Designing a minibinder against a beta-lactamase

The target is a beta-lactamase from Actinomycetota: METVASGVHRHRDGLVNWYAIEENGAVALVDTGWPRSWGRIEAGLSELGRSPSDVVAILLTHGHGDHLGGAERARRETGAPVRAHRDELERVRGKRKGGSSFALVPKLLPHLWRPASFRFVVHAAAHGFMTPRWVQEVMPFEDGETLDVPGRPRVLSTPGHTEGHASLLLEDRGVLFAGDALVTADPVFGRKGPRLMPEPVNVDTARARESLTAFDDVEADVLLPGHGEPWRRGVASAVERARAESR

The starting binder is: GVDDMTPEEYFDMLMNQVVERHYAENGDDDDDNPDALRVLFPRVALVFVEYFAWLRRRRRRRR

Folding the sequences together gives this model.
């Protein structure tokens, strides 16, 4: 666990990140890694001097298997509700036709000549990507809602990577959890620096590009992506670089 | 009908059948059970076999 802001901690879970927000002894998780990540989540909580009983919320940016993966196990072990954007609920529950993350595997076949893409597929398979545990009970959150959980995150709807992708803003801590709406490393093509995720893994790349406008009014110094290192040069500069890269 | 599905939808349908069967047989507590994984891997391989067979039949019908 790496402390990235006051009461905000990052775990680099292979090729994906998940985060813990602490407040007054309570924890909110932001994403849950791979299907086999529960042991790492439990160990990360223990490093913070916490236990599963301290978790009061499990917040998902979106329902791909490298973010959803530990959520159902975490729900059962912690008793905490899983929450996601209303438009992501069917994906998180495994009910969206053609929407599961293993449906991405055929889309990646033409790219397996790239060393990074091959590594991503092998890494994902080794972490249980092909056997997701769909979340059995998930509560919605909405665009603009401030959640009454550790950090009081404000929800920003940022669709395109998935249909209901959401970002979470901790205004009082100057932190934006961008998920896969804006990453600082693309593990699929092996590219570094602020960017959108590559076309084969987006539902709608044009929509994902448009969603960057949700960050135009964000005054946070720290962007925490689903993939790559924290960006500490301000959200505005990350957005500027991501737009330049997608031109 | 399956003829109207995209390749991604068809692969998704086949894999969800495997996933549903996996948890019906093993429950939620078997994430790292080697015996369950031994049974799972050949079922996943059969998904790929059926998927590529379906792609070939689909190409013939649409030509």

All structures and outcomes here are computed, so every statement about binding is a prediction from a modelled interface, not a measurement.

What do N16G, L40E and F52K do to the starting binder? Predicted affinity is lower, and the start remains the incumbent. In the binder's second helix, L40 rests on target T131 and F52 on target L109, while N16, in the first helix, only grazes the target. The mutant has no reliable pose. Charging those nonpolar contacts may be costly, and glycine can loosen a helix.

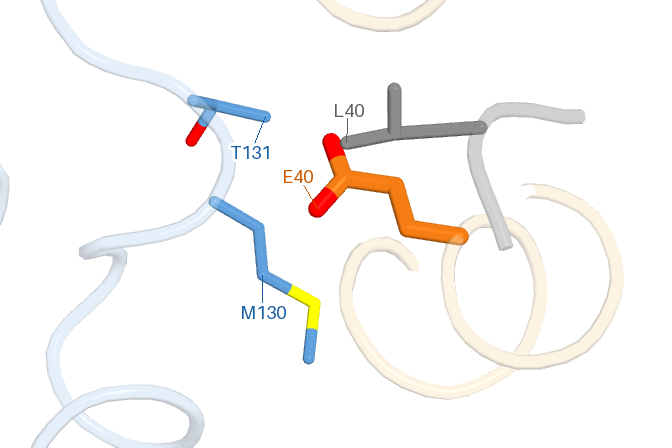
L40E near target M130 and T131, with the old side chain gray, the new one orange and target residues blue. Only one of the repeated predictions is pictured each time, with dashes for its possible hydrogen bonds; the text goes by what most predictions agree on, which may be fewer bonds.

How does E8Y with E9V fare? The modelled interface deteriorates sharply, and the pair is dropped. These first-helix glutamates lie against target K107 and K97, respectively. Neutral replacements may forfeit attraction to the lysines, but no dependable pose emerges to confirm this.

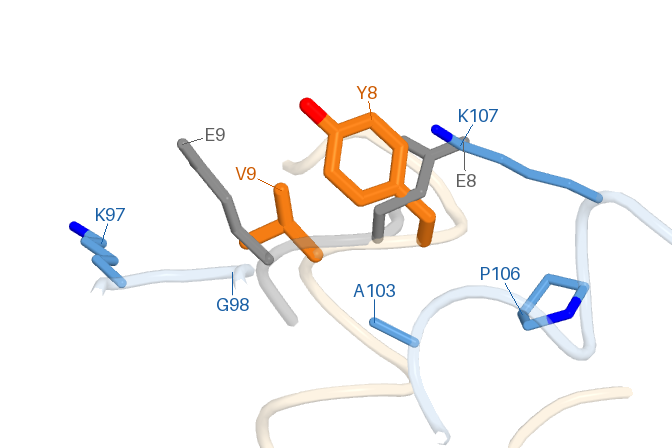
E8Y and E9V near target K97 and K107.

What follows from D12W, G27D and Y51V? The calculation strongly disfavors this mutant and cannot place it with confidence. Binder D12 hydrogen-bonds to target S100 and the backbone of G98, an arrangement that bulky tryptophan is unlikely to reproduce. Valine also shortens binder Y51's reach toward target P106, while G27, in the binder's loop, has little contact to lose.

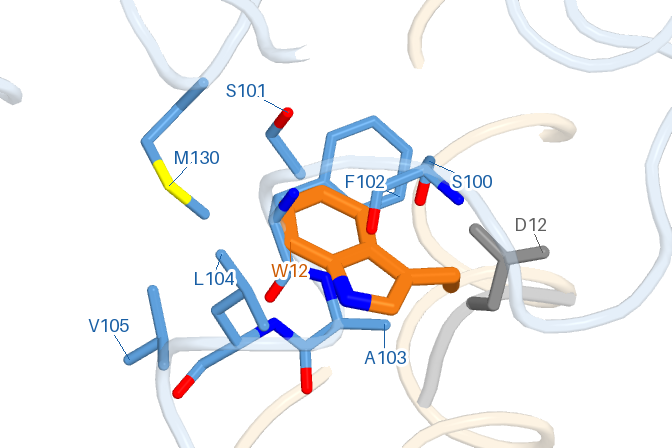
D12W near target S100 and F102, with the mutant laid onto the incumbent's pose.

And V19M with Y51D? These are expected to reduce affinity greatly, leaving no convincing pose. Binder V19 sits against target F102, where a longer methionine might crowd. Aspartate puts charge where the tyrosine ring covered target P106, and either substitution could be responsible.

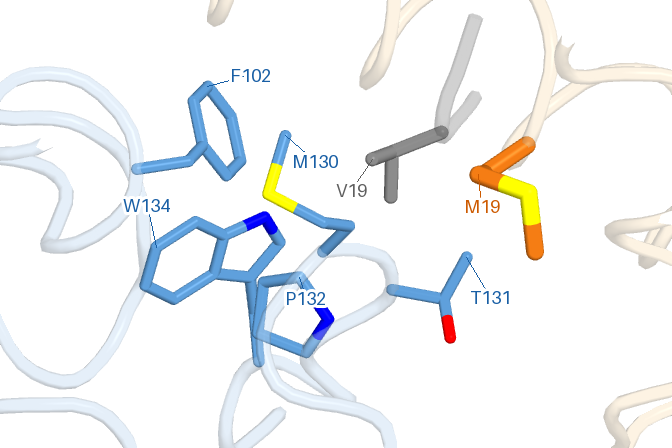
V19M near target F102 and W134, overlaid on the incumbent's pose.

What about D12S, N16R and L40S? The modelled interaction gets much weaker, and the binder's position becomes uncertain. Serine can hydrogen-bond, but lacks the charge and reach that binder D12 offers target G98 and S100. The mutant also gives up leucine's packing on target T131 and adds an arginine facing a surface rich in positive charge.

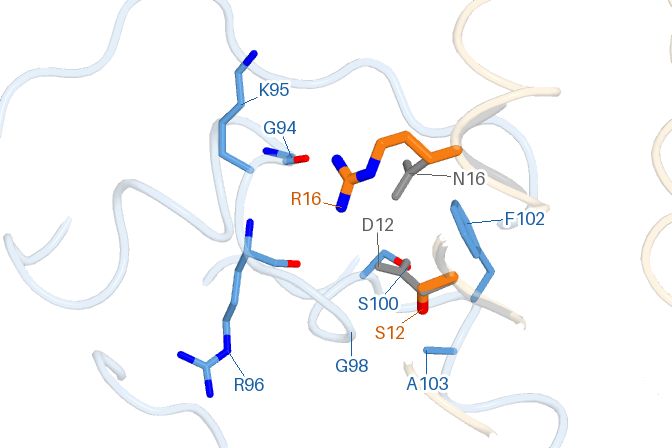
D12S and N16R near target G94, G98 and S100, superposed on the incumbent's pose.

How do E8V, D32Y and F52Y compare with the incumbent? Predicted affinity is about the same, so they are not kept. Binder V8 packs on target A103 instead of K107, suggesting that the glutamate is dispensable in this combination. Binder Y52 preserves the aromatic contact with target L109, while Y32 loses the aspartate's faint touch on target R36.

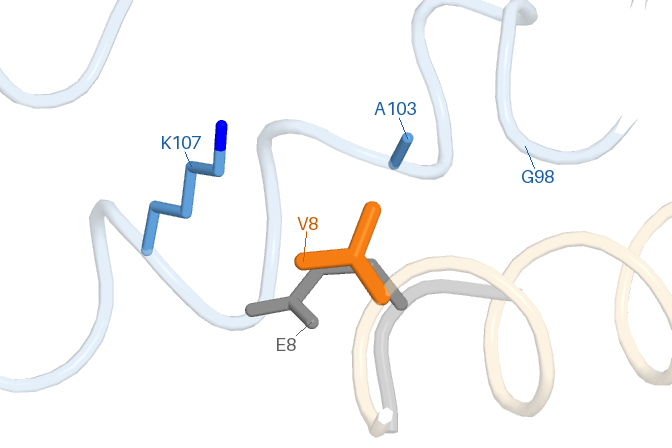
E8V near target A103 and K107.

What happens with F11K and F48H? The modelled interface deteriorates severely, with no trustworthy pose. Binder F11 lies on target F102 and P106, and binder F48 on target V105. This greasy patch probably suits phenylalanine better than charged lysine or polar histidine, though their separate effects are unknown.

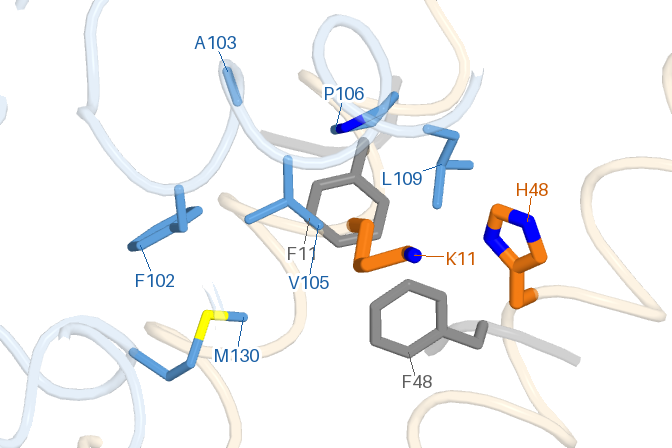
F11K and F48H near target F102, V105 and P106, shown on the incumbent's pose.

What is the effect of D28P and D30K in the binder's loop? The pair is favored by the calculation and gives a new incumbent. Binder P28 keeps the backbone hydrogen bond to target R133 but loses aspartate's salt bridge to target R76. Binder residue 30 merely brushes target R133 either way, and binder D12 gains packing on target A103. The contacts do not readily explain the gain, although proline might stiffen the loop.

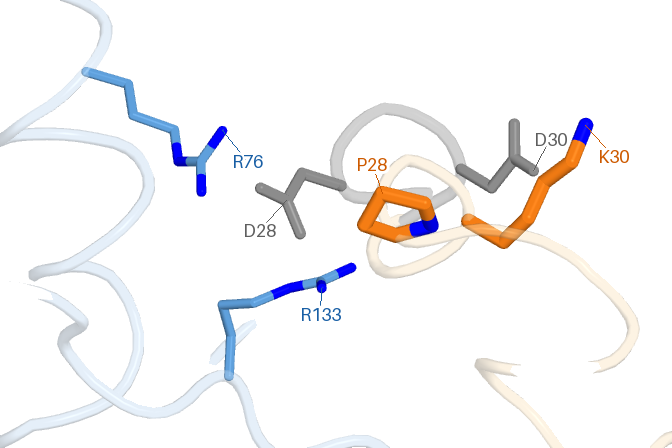
D28P and D30K near target R76 and R133.

How does that incumbent respond to E8R, D29L and F48E? Predicted affinity is far lower, and no pose is well supported. Arginine replaces a binder glutamate beside target K107, inviting repulsion. F48E puts charge where the ring packed on target V105 and L109, and D29L removes an acid loosely touching target R133.

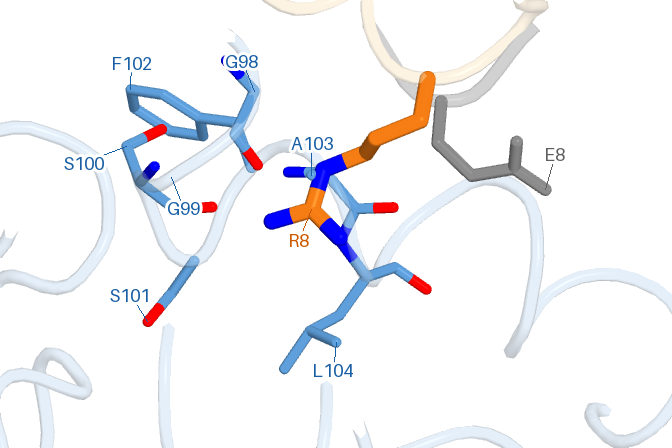
E8R near target G98 and A103, laid onto the incumbent's pose.

What do N16Q and L37R bring? They are expected to enhance affinity, and both carry forward. In this incumbent, binder N16 packs on target F102, whereas the longer glutamine lightly touches target G94, S100, F102 and W134. Binder D12 gains packing on target F102. Binder R37, however, loses leucine's contact with target M130 and approaches the like-charged target R36, so the reason for the gain is unclear.

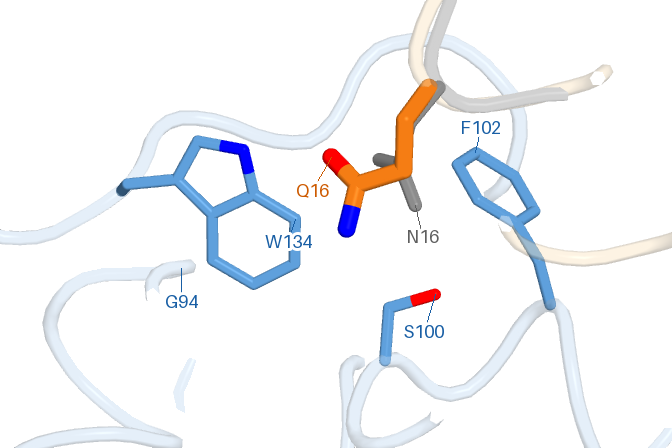
N16Q near target G94, S100, F102 and W134.

What comes of K30A, L40H and P42E? The modelled interface improves, and this mutant becomes the incumbent. Binder L40 by now hardly reaches target T131, but histidine packs on it and hydrogen-bonds to both it and the backbone of target M130. A ring with polar atoms plausibly suits this spot better than leucine, glutamate or serine. Binder A30 and E42 make no lasting contact, although replacing proline could steady the second helix. Contacts shift elsewhere too, so histidine cannot take sole credit.

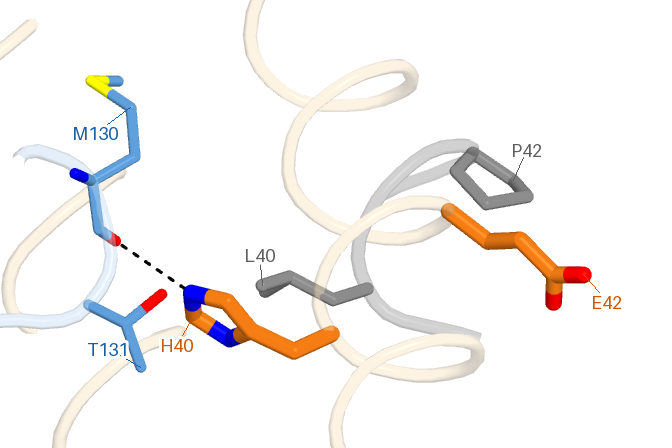
L40H and P42E, with target M130 and T131.

Where do V18A, D35A and A45R lead? The modelled interaction is essentially unchanged, and the incumbent stays. None of these helical binder positions holds a steady target contact before or after, and the gains and losses elsewhere seem to balance.

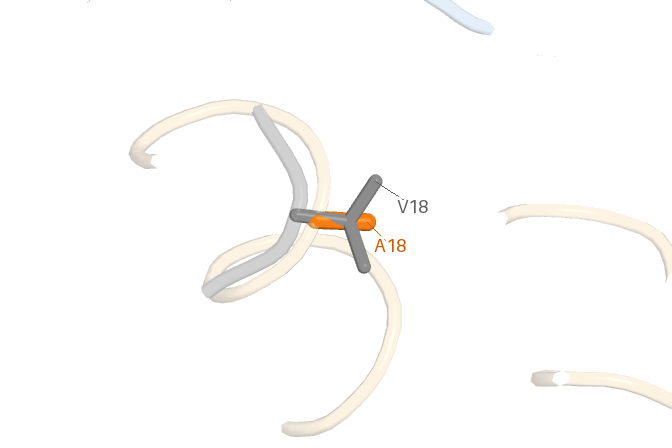
V18A, with no target residue close enough to draw.

And D3E with R62Q? The calculation shows no real preference, so neither is adopted here. They lie near opposite ends of the binder, and neither old nor new side chains engage the target consistently.

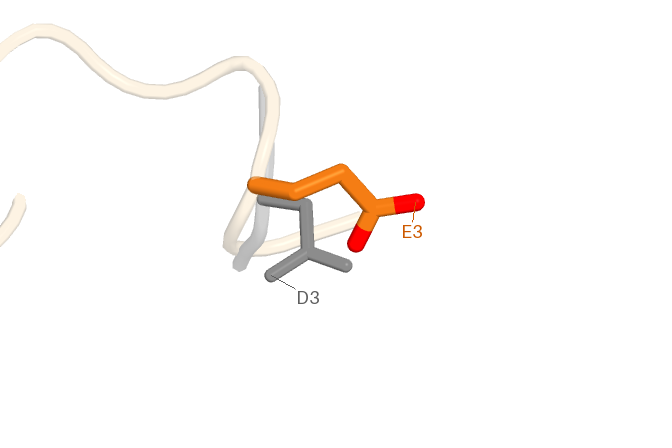
D3E, with no target residue within drawing range.

How do F11I, D12N and V44A fare? They are heavily disfavored by the calculation, which finds no secure pose. Binder F11 spans target F102, V105, P106 and M130, and isoleucine may be too small to cover them. Asparagine keeps binder D12's shape but removes its charge beside target S100. V44A trims a marginal contact with target M130. Even conservative substitutions may be costly here.

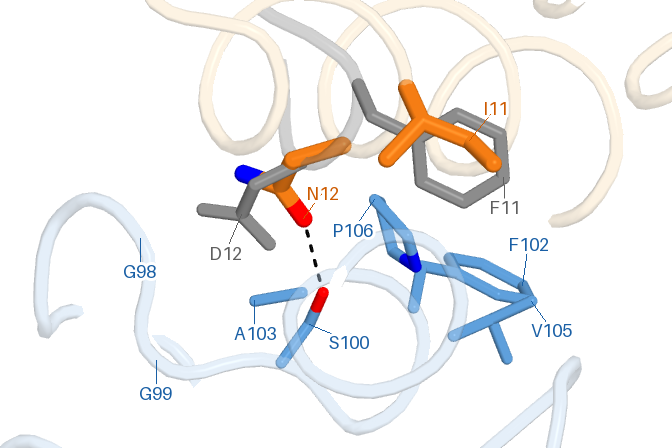
D12N and F11I near target S100, F102 and P106.

What results from H22L, F41M and R62Q? The modelled interaction gets stronger, and all three join the incumbent. Binder L22 packs on target T131 as histidine did, while flexible M41 reaches target M130, which phenylalanine did not steadily touch. Binder D31 gains contacts with target R36 and T131, though binder F11 and M15 let go of target M130. Since R62Q makes no steady contact and appeared in a neutral mutant, the other two are the likelier contributors.

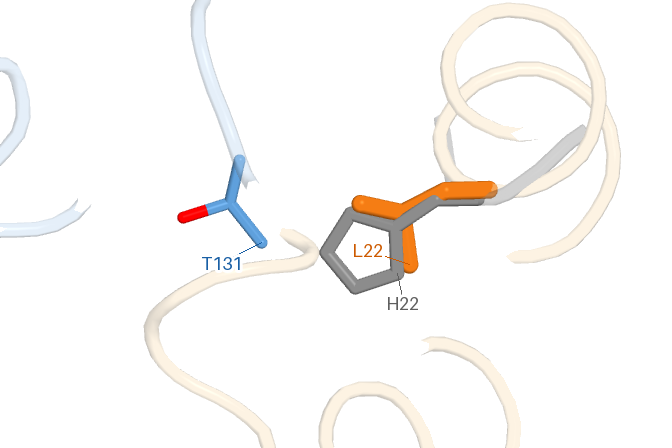
H22L beside target T131.

What about E8L, F11S and Y23F? Predicted affinity is much lower, the pose is unresolved, and the incumbent stands. Serine removes binder F11's ring from the nonpolar patch. Phenylalanine lacks the hydroxyl with which binder Y23 can hydrogen-bond to the backbone of target T131 and P132. E8L also removes an acid beside target K107, though valine was tolerated there.

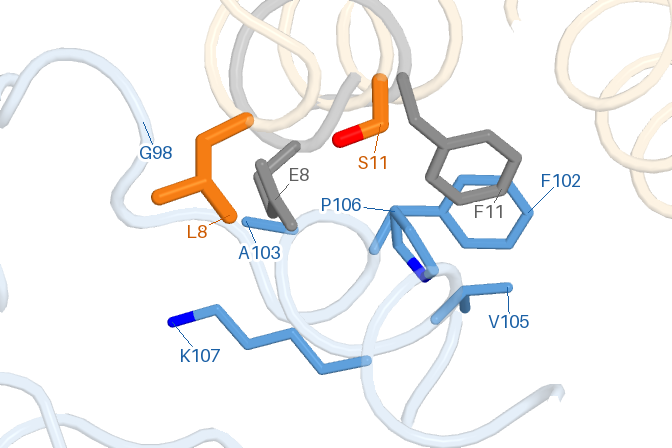
E8L and F11S near target F102, P106 and K107.

The best design carries N16Q, H22L, D28P, D30A, L37R, L40H, F41M, P42E and R62Q relative to the start. Its modelled interface is confident, and its predicted affinity is far higher: GVDDMTPEEYFDMLMQQVVERLYAENGPDADDNPDARRVHMERVALVFVEYFAWLRRRRRRQR

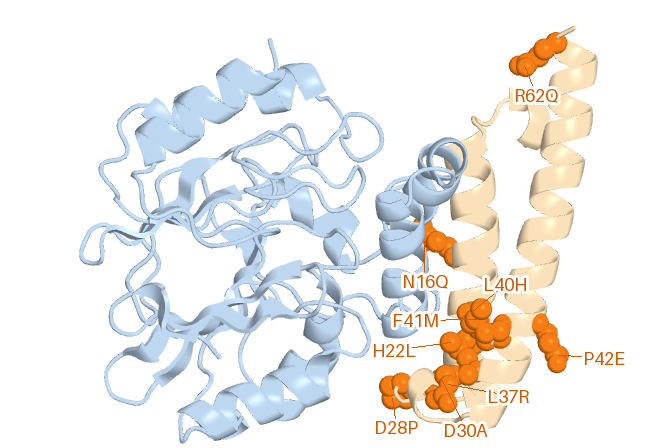
The final complex, with the target pale blue, the binder pale orange and substituted side chains as orange spheres.

The predictions favor a binder that covers target F102, V105, P106 and L109 with aromatic rings at positions 11, 48, 51 and 52, supported by nonpolar M15 and V19. They favor binder D12 for hydrogen bonds to target G98 and S100, and binder Q16 beside target W134. Along target M130 to R133, they favor binder Y23 and H40 for hydrogen bonds and L22 and M41 for packing. In the final model, binder loop aspartates 29, 31 and 32 pair with target R76, R36 and R73, respectively.

The predictions argue against charging or shrinking the aromatic positions and against replacing binder D12. Because every substitution was tested in combination, these preferences are inferences, best supported where several mutants agree.